# Fitting a nanobody to a Mangrovibacterium cyclase

The starting design is a 113-residue nanobody that lies across a helix and a neighbouring strand of its target, a cyclase from Mangrovibacterium (possibly just one domain of it). All structures and binding outcomes here are computed, not measured.

Target: MITTFIKHSVKDFASWKAVYDDFTPVAKGKGVVEEHVFRDPGSPDQVIVTHAFNTMKDATDFFNSGELKEAMENAGVSSAPEIWFGEELKPTGY

Starting nanobody: QVQLVESGGGLVQPGRSLRLSCAASGYTLINNLIAWYRQAPGKQRELVASILSGSNTDYADSVKGRFTISRDNGKNTVYLQMNSLKPEDTAVYYCNVPALGYWGQGTQVTVSS

The two are predicted to dock like this:
């Protein structure tokens, strides 16, 4: 399973979160199987979002989709995102 | 400013090989999701191959076993080795960083007898 980690700023968290939540059904349809939203407690306009995918093709198609681009523009993303990718390797015993 | 520059395209006969390169400036490609797409005349752009790490690669069914995506950490460059080329592989090939929406200008590959 491939997980993406995206960090960026937002103009207004509540407005951003509303658009993000409205996008969840579209994200599921594009192969997102798990997602998490984090906010920096010391900088409430900084968010980290995770998306999990079963395949690299699904991740590639999601991040190149026009629907995602429109959603990010509408949500008020206010900085270039920082992005990391990882394969999840769960420890034994959790 | 991020720039992606593809090279290595050309006119070749069926059954021959080409190696495409995607060199980046202003962005480090290592440990990022990098993709090759192609677009034939009158068709939609299609995903050909993607790489996340040395062992995390994916291929379209139409190229599996013939094409290999790889990268050179020291040169900040991603490659597409295209073997056993067919006329159906004729297209403009584009390098892409999906998460950031970066695209190169493309390099033409023409496979014709």
């Amino acid at each position: 399973m491939i997980t993406t980690f995206i960090k960026h700023s937002v103009k207004d968290f509540a407005s951003w979160k509303a658009v993000y939540d409205d996008f969840t059904p579209v994200a599921k349809g594009k192969g997102v199987v798990e997602e998490h939203v984090f906010r920096d407690p010391g900088s409430p306009d900084q968010v980290i979002v995770t998306h999990a995918f079963n395949t690299m093709k699904d991740a590639t198609d999601f991040f190149n989709s026009g629907e995602l681009k429109e959603a990010m523009e509408n949500a008020g993303v206010s900085s270039a995102p920082e992005i990391w990718f990882g394969e999840e390797l769960k420890p034994t015993g959790y | 400013q991020v720039q992606l520059v593809e090279s290595g395209g050309g006119l070749v006969q069926p059954g021959r090989s080409l190696r495409l390169s995607c060199a980046a400036s202003g962005y480090t490609l290592i440990n990022n999701l990098i993709a090759w797409y192609r677009q034939a005349p009158g068709k939609q752009r299609e995903l050909v191959a993607s790489i996340l790490s040395g062992s995390n690669t994916d291929y379209a069914d139409s190229v599996k076993g013939r094409f290999t995506i790889s990268r050179d950490n020291g040169k900040n460059t991603v490659y597409l080795q295209m073997n056993s080329l067919k006329p159906e592989d004729t297209a403009v090939y584009y390098c892409n960083v999906p998460a950031l929406g970066y695209w190169g200008q493309g390099t033409q590959v023409t496979v014709s007898s």

Numbering runs sequentially along each chain, not by an antibody scheme. The nanobody's L33 (CDR1) and L52 (CDR2) cover the target's M56 and F85. Its Y37 and N96 hydrogen-bond to target N64 on the helix, while CDR3 residues P98, A99 and L100 reach from that helix to strand residue I83.

Each mutant changes the baseline, the best nanobody so far.

## CDR3 and the target helix

G101→R adds a long side chain where CDR3 has no steady contact. The mutant ranks about level and is not kept. Arginine hydrogen-bonds to the backbone of target F63, N64 and S65, but P98, A99 and L100 each lose a contact, perhaps cancelling the gain.

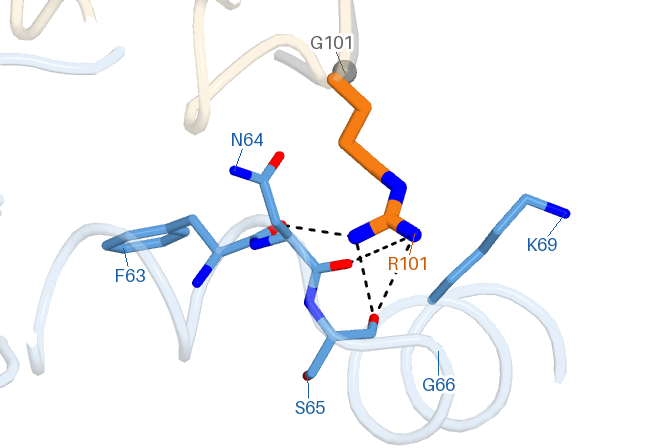
G101→R beside target F63, N64, S65 and K69, with the old residue gray, the new orange and the target blue. Only one of the repeated predictions is pictured each time, with dashes for its possible hydrogen bonds; some don't hold up in repeat predictions, and the text doesn't count them.

N32→Q and S50→Y change residues that graze the target, at I83 and at M56 and T60 respectively. With them, P98→L replaces a proline resting on target T60, F63 and N64. Predicted binding is weaker. No reliable pose emerges, so the cause is unclear.

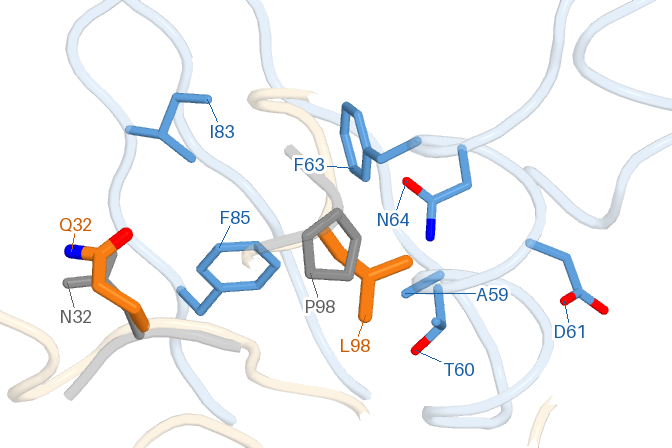
P98→L and N32→Q, overlaid on the baseline pose, near target T60, F63, N64 and I83.

L100→Y swaps out a leucine that leans on target I83. The ranking hardly moves, and leucine stays. Tyrosine trades that packing for a hydrogen bond to I83's backbone, apparently an even exchange, while A99 loses target F63.

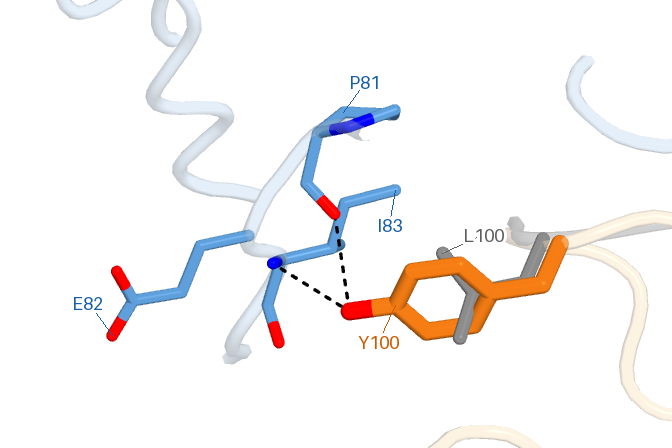
L100→Y beside target P81, E82 and I83.

T57→K, P98→K and A99→V come together. T57 only brushes target M56, P98 sits on the helix, and A99 touches target F63 and I83. This mutant comes out behind in the prediction, with its placement uncertain. A charge at 98 may suit that close-packed spot poorly, though nothing isolates it.

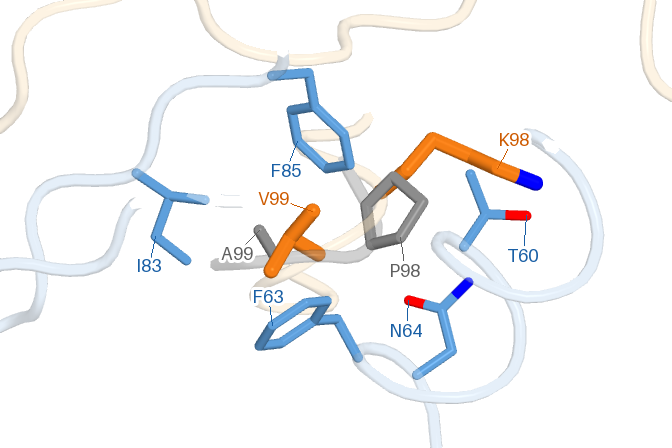
A99→V and P98→K near target T60, F63, N64 and I83.

I51→Y and L52→Y put aromatic rings into CDR2, alongside P98→L at the helix. I51 skims target M56, while L52 lies against target I2, M56 and F85. The result ranks lower and cannot be placed confidently. Every mutant lacking P98 has so far fallen behind, but always with other mutations aboard.

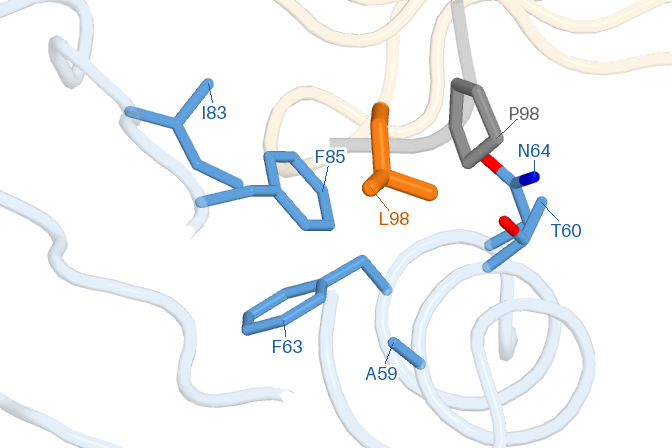
P98→L near target T60, F63 and N64.

## CDR1 and the middle of the interface

I30→S, N32→I and I34→M rework CDR1, where only N32 of the three reaches the target, lightly, at I83. The prediction is essentially unchanged, as is the baseline. I32 just grazes target I83 and F85 and the others stay clear, which probably explains the indifference.

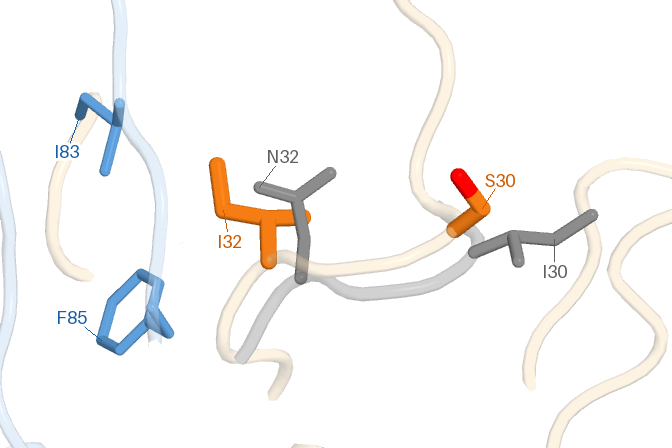
N32→I and I30→S near target I83 and F85.

N32→Q by itself lengthens the amide that brushes target I83. It ties with the baseline and is set aside. Glutamine reaches I83's backbone with a hydrogen bond, and the nanobody's N56 bonds to target E87. Contacts lost by L33, A99 and L100 may offset both.

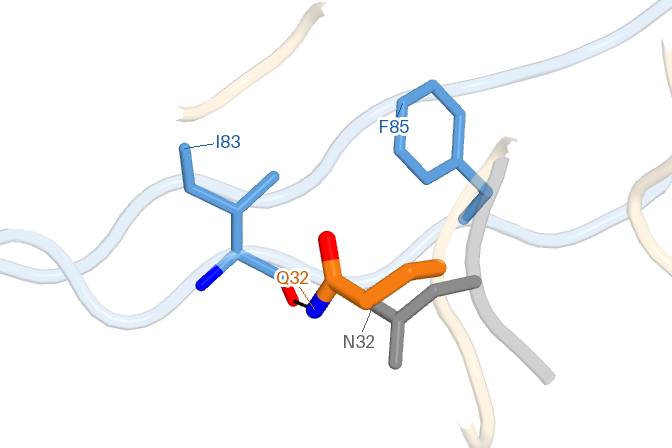
N32→Q beside target I83 and F85.

N96→K replaces the asparagine that hydrogen-bonds to target N64. The mutant is inferior by the score, and its pose is unresolved. Two short amides can pair neatly, whereas lysine is probably too long, or too costly to bury, here.

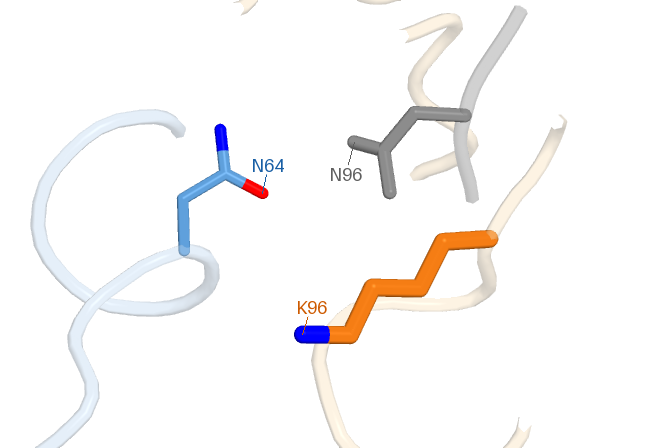
N96→K beside target N64.

L33→I is combined with N32→Q and G101→R. L33 covers target M56, A59, T60 and F85, N32 skims target I83, and G101 has no steady partner. This mutant is predicted to bind far more tightly and becomes the baseline.

I33 now rests on target F85, Q32 bonds to I83's backbone, and R101 bonds to F63's backbone while lying along target K69. The nanobody's N31 also gains a backbone-to-backbone hydrogen bond with target F85. Isoleucine branches close to the main chain and favors extended conformations, so it may help align CDR1 with the strand.

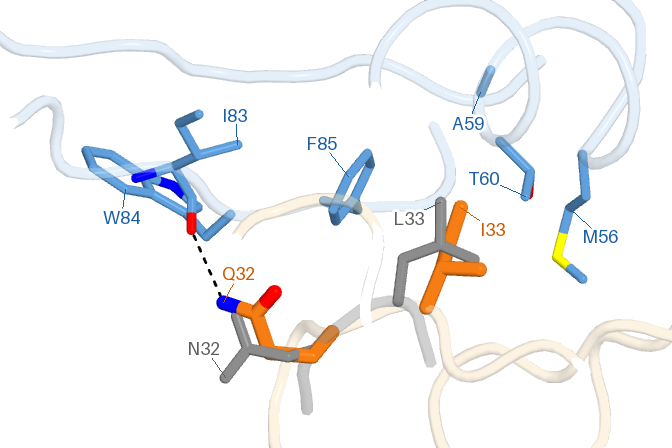
L33→I and N32→Q near target M56, T60, I83 and F85.

I33→V, N56→V and D58→I install branched, nonpolar side chains. I33 touches target F85, N56 bonds to target E87, and D58 meets target M56 and K57's backbone. The trio ranks far lower, with no dependable pose. Losing polar partners or shrinking residue 33 could each contribute.

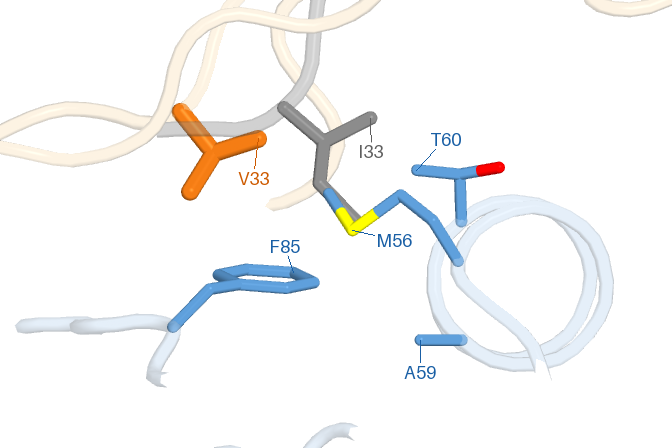
I33→V near target M56, A59, T60 and F85.

I33→L restores leucine at the position facing target F85, leaving Q32 and R101 in place. It comes out far behind in the prediction. Leucine touches target M56, T60 and F85, yet N31's backbone bond to F85 disappears. So the earlier gain depends on isoleucine, plausibly through the loop's shape, although L33→I is never tested alone.

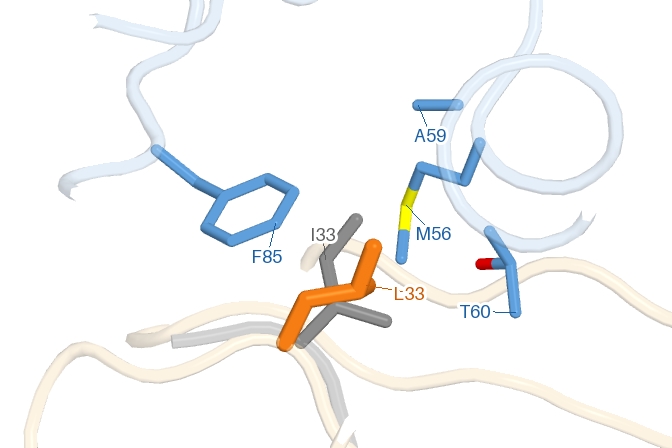
I33→L near target M56, A59, T60 and F85.

## CDR2 and the surrounding loops

N56→F exchanges the hydrogen-bond partner of target E87 for an aromatic ring. Predicted binding stays about the same, so N56 remains. The ring settles against target I2, M56 and E87, and this packing seems to compensate for the lost bond.

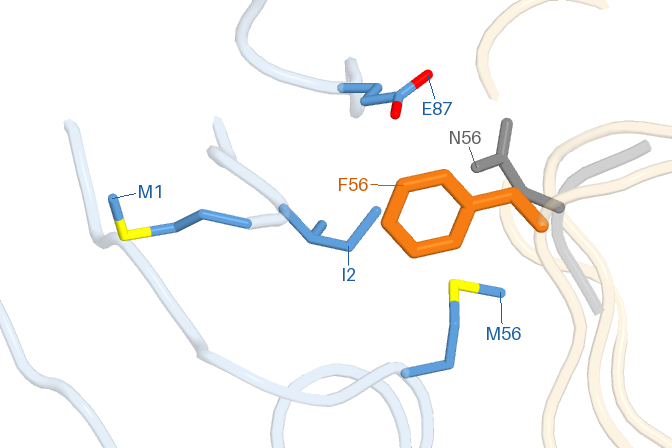
N56→F beside target I2, M56 and E87.

A99→F enlarges the small CDR3 residue lying against target I83 and F85. By the score, it is far inferior. Phenylalanine reaches in among target I6, F63, M72, P81 and I83, but the nanobody's Y37, N56 and W103 lose contacts with target D61, E87 and N64, respectively. The ring may fit only by shifting the whole nanobody.

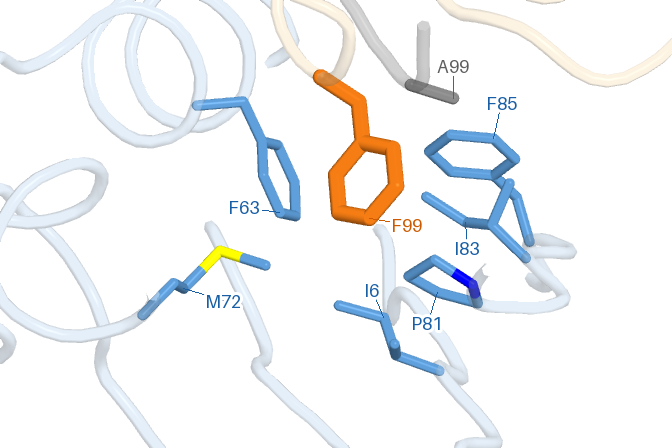
A99→F among target I6, F63, M72, P81 and I83.

N31→F, L52→R and A99→L alter all three loops. N31 pairs with target F85's backbone, L52 covers target M56, F85 and G86, and A99 meets target I83 and F85. The mutant ranks far lower and finds no convincing pose. Charge on a greasy patch and added bulk at 99 are both suspects.

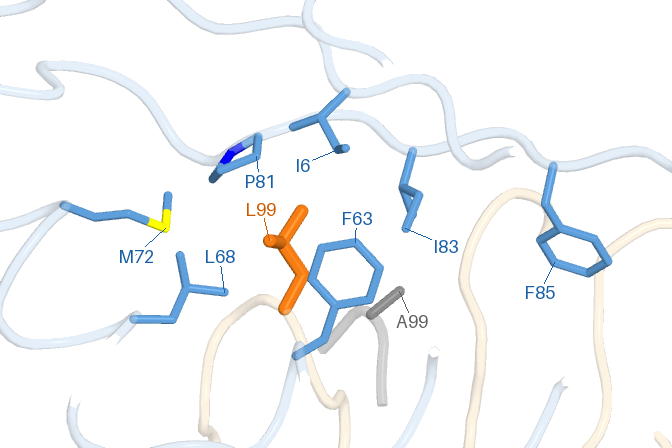
A99→L near target F63, M72, I83 and F85.

Q32→W, S50→L and P98→T replace, in turn, a bond to target I83's backbone, a light touch on target M56 and T60, and packing against T60. Much weaker binding is predicted. With the pose in doubt, the contacts cannot tell us which mutation is responsible.

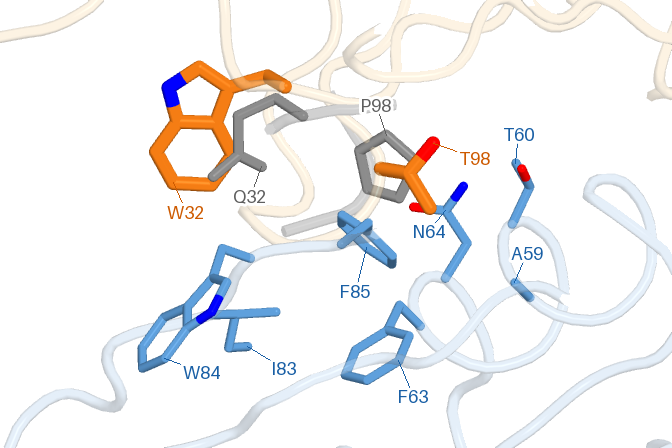
Q32→W and P98→T, overlaid on the baseline pose, near target T60, F63, I83 and F85.

D58→H changes the aspartate that touches target M56 and bonds to K57's backbone. It comes out ahead in the prediction and is carried forward. Histidine lies against both residues, I33 gains target A59 and T60, and S50 hydrogen-bonds to T60, though Y37 and L47 give up some contacts. The flat ring may seat CDR2 more snugly on the helix.

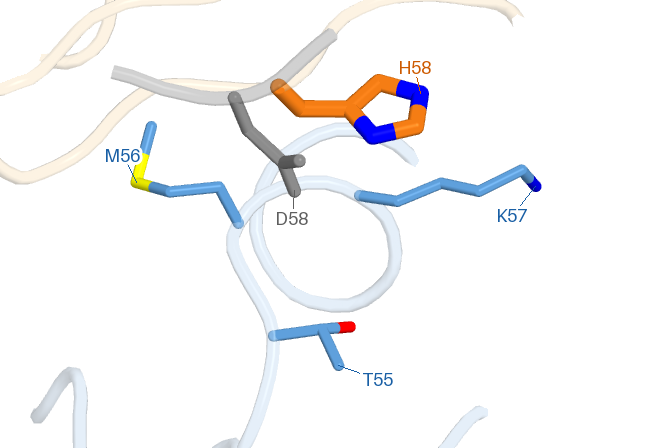
D58→H beside target T55, M56 and K57.

I33→L, N56→R and R101→W span the interface. In this baseline I33 covers target M56, A59, T60 and F85, N56 touches target I2 and M56, and R101 bonds to the backbone of target F63 and S65. The mutant ranks far lower. R56 forms a salt bridge with target E87 and W101 spreads over target F63, L68, K69 and M72, but N31 loses its bonds to target F85. That echoes I33→L alone, though the other mutations may contribute.

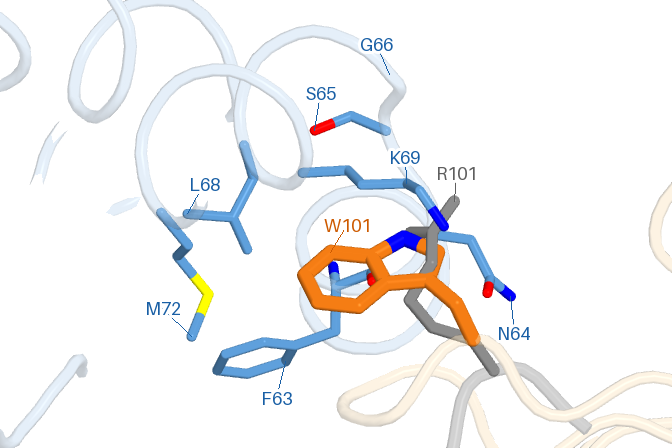
R101→W among target F63, N64, L68, K69 and M72.

## What this target wants

The best design carries N32→Q, L33→I, D58→H and G101→R. It ranks far higher than the start, with a confidently predicted interface.

Final nanobody: QVQLVESGGGLVQPGRSLRLSCAASGYTLINQIIAWYRQAPGKQRELVASILSGSNTHYADSVKGRFTISRDNGKNTVYLQMNSLKPEDTAVYYCNVPALRYWGQGTQVTVSS

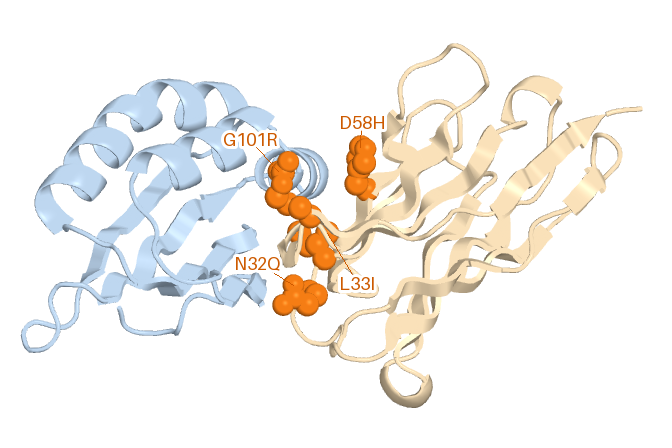
The final complex, with the target pale blue, the nanobody pale orange and the changed side chains as orange spheres.

Along the target strand, the predictions favor backbone hydrogen bonds, from the nanobody's N31 to F85 and its Q32 to I83. They prefer isoleucine to leucine at position 33, with L52 sharing the nonpolar patch at target M56 and F85.

Along the helix, they favor histidine at 58 against target M56 and K57, and asparagine at 96 facing target N64. The nanobody's Y37 and S50 add hydrogen bonds, and R101 reaches the target backbone near F63, though neither it nor Q32 helps alone. P98 looks worth keeping, although it is only ever changed in combination.

Positions 56 and 100 each tolerate an aromatic swap. The predictions argue against lysine at 96, bulk at 99, and extra side-chain contacts that come at the cost of CDR1's pairing with the strand.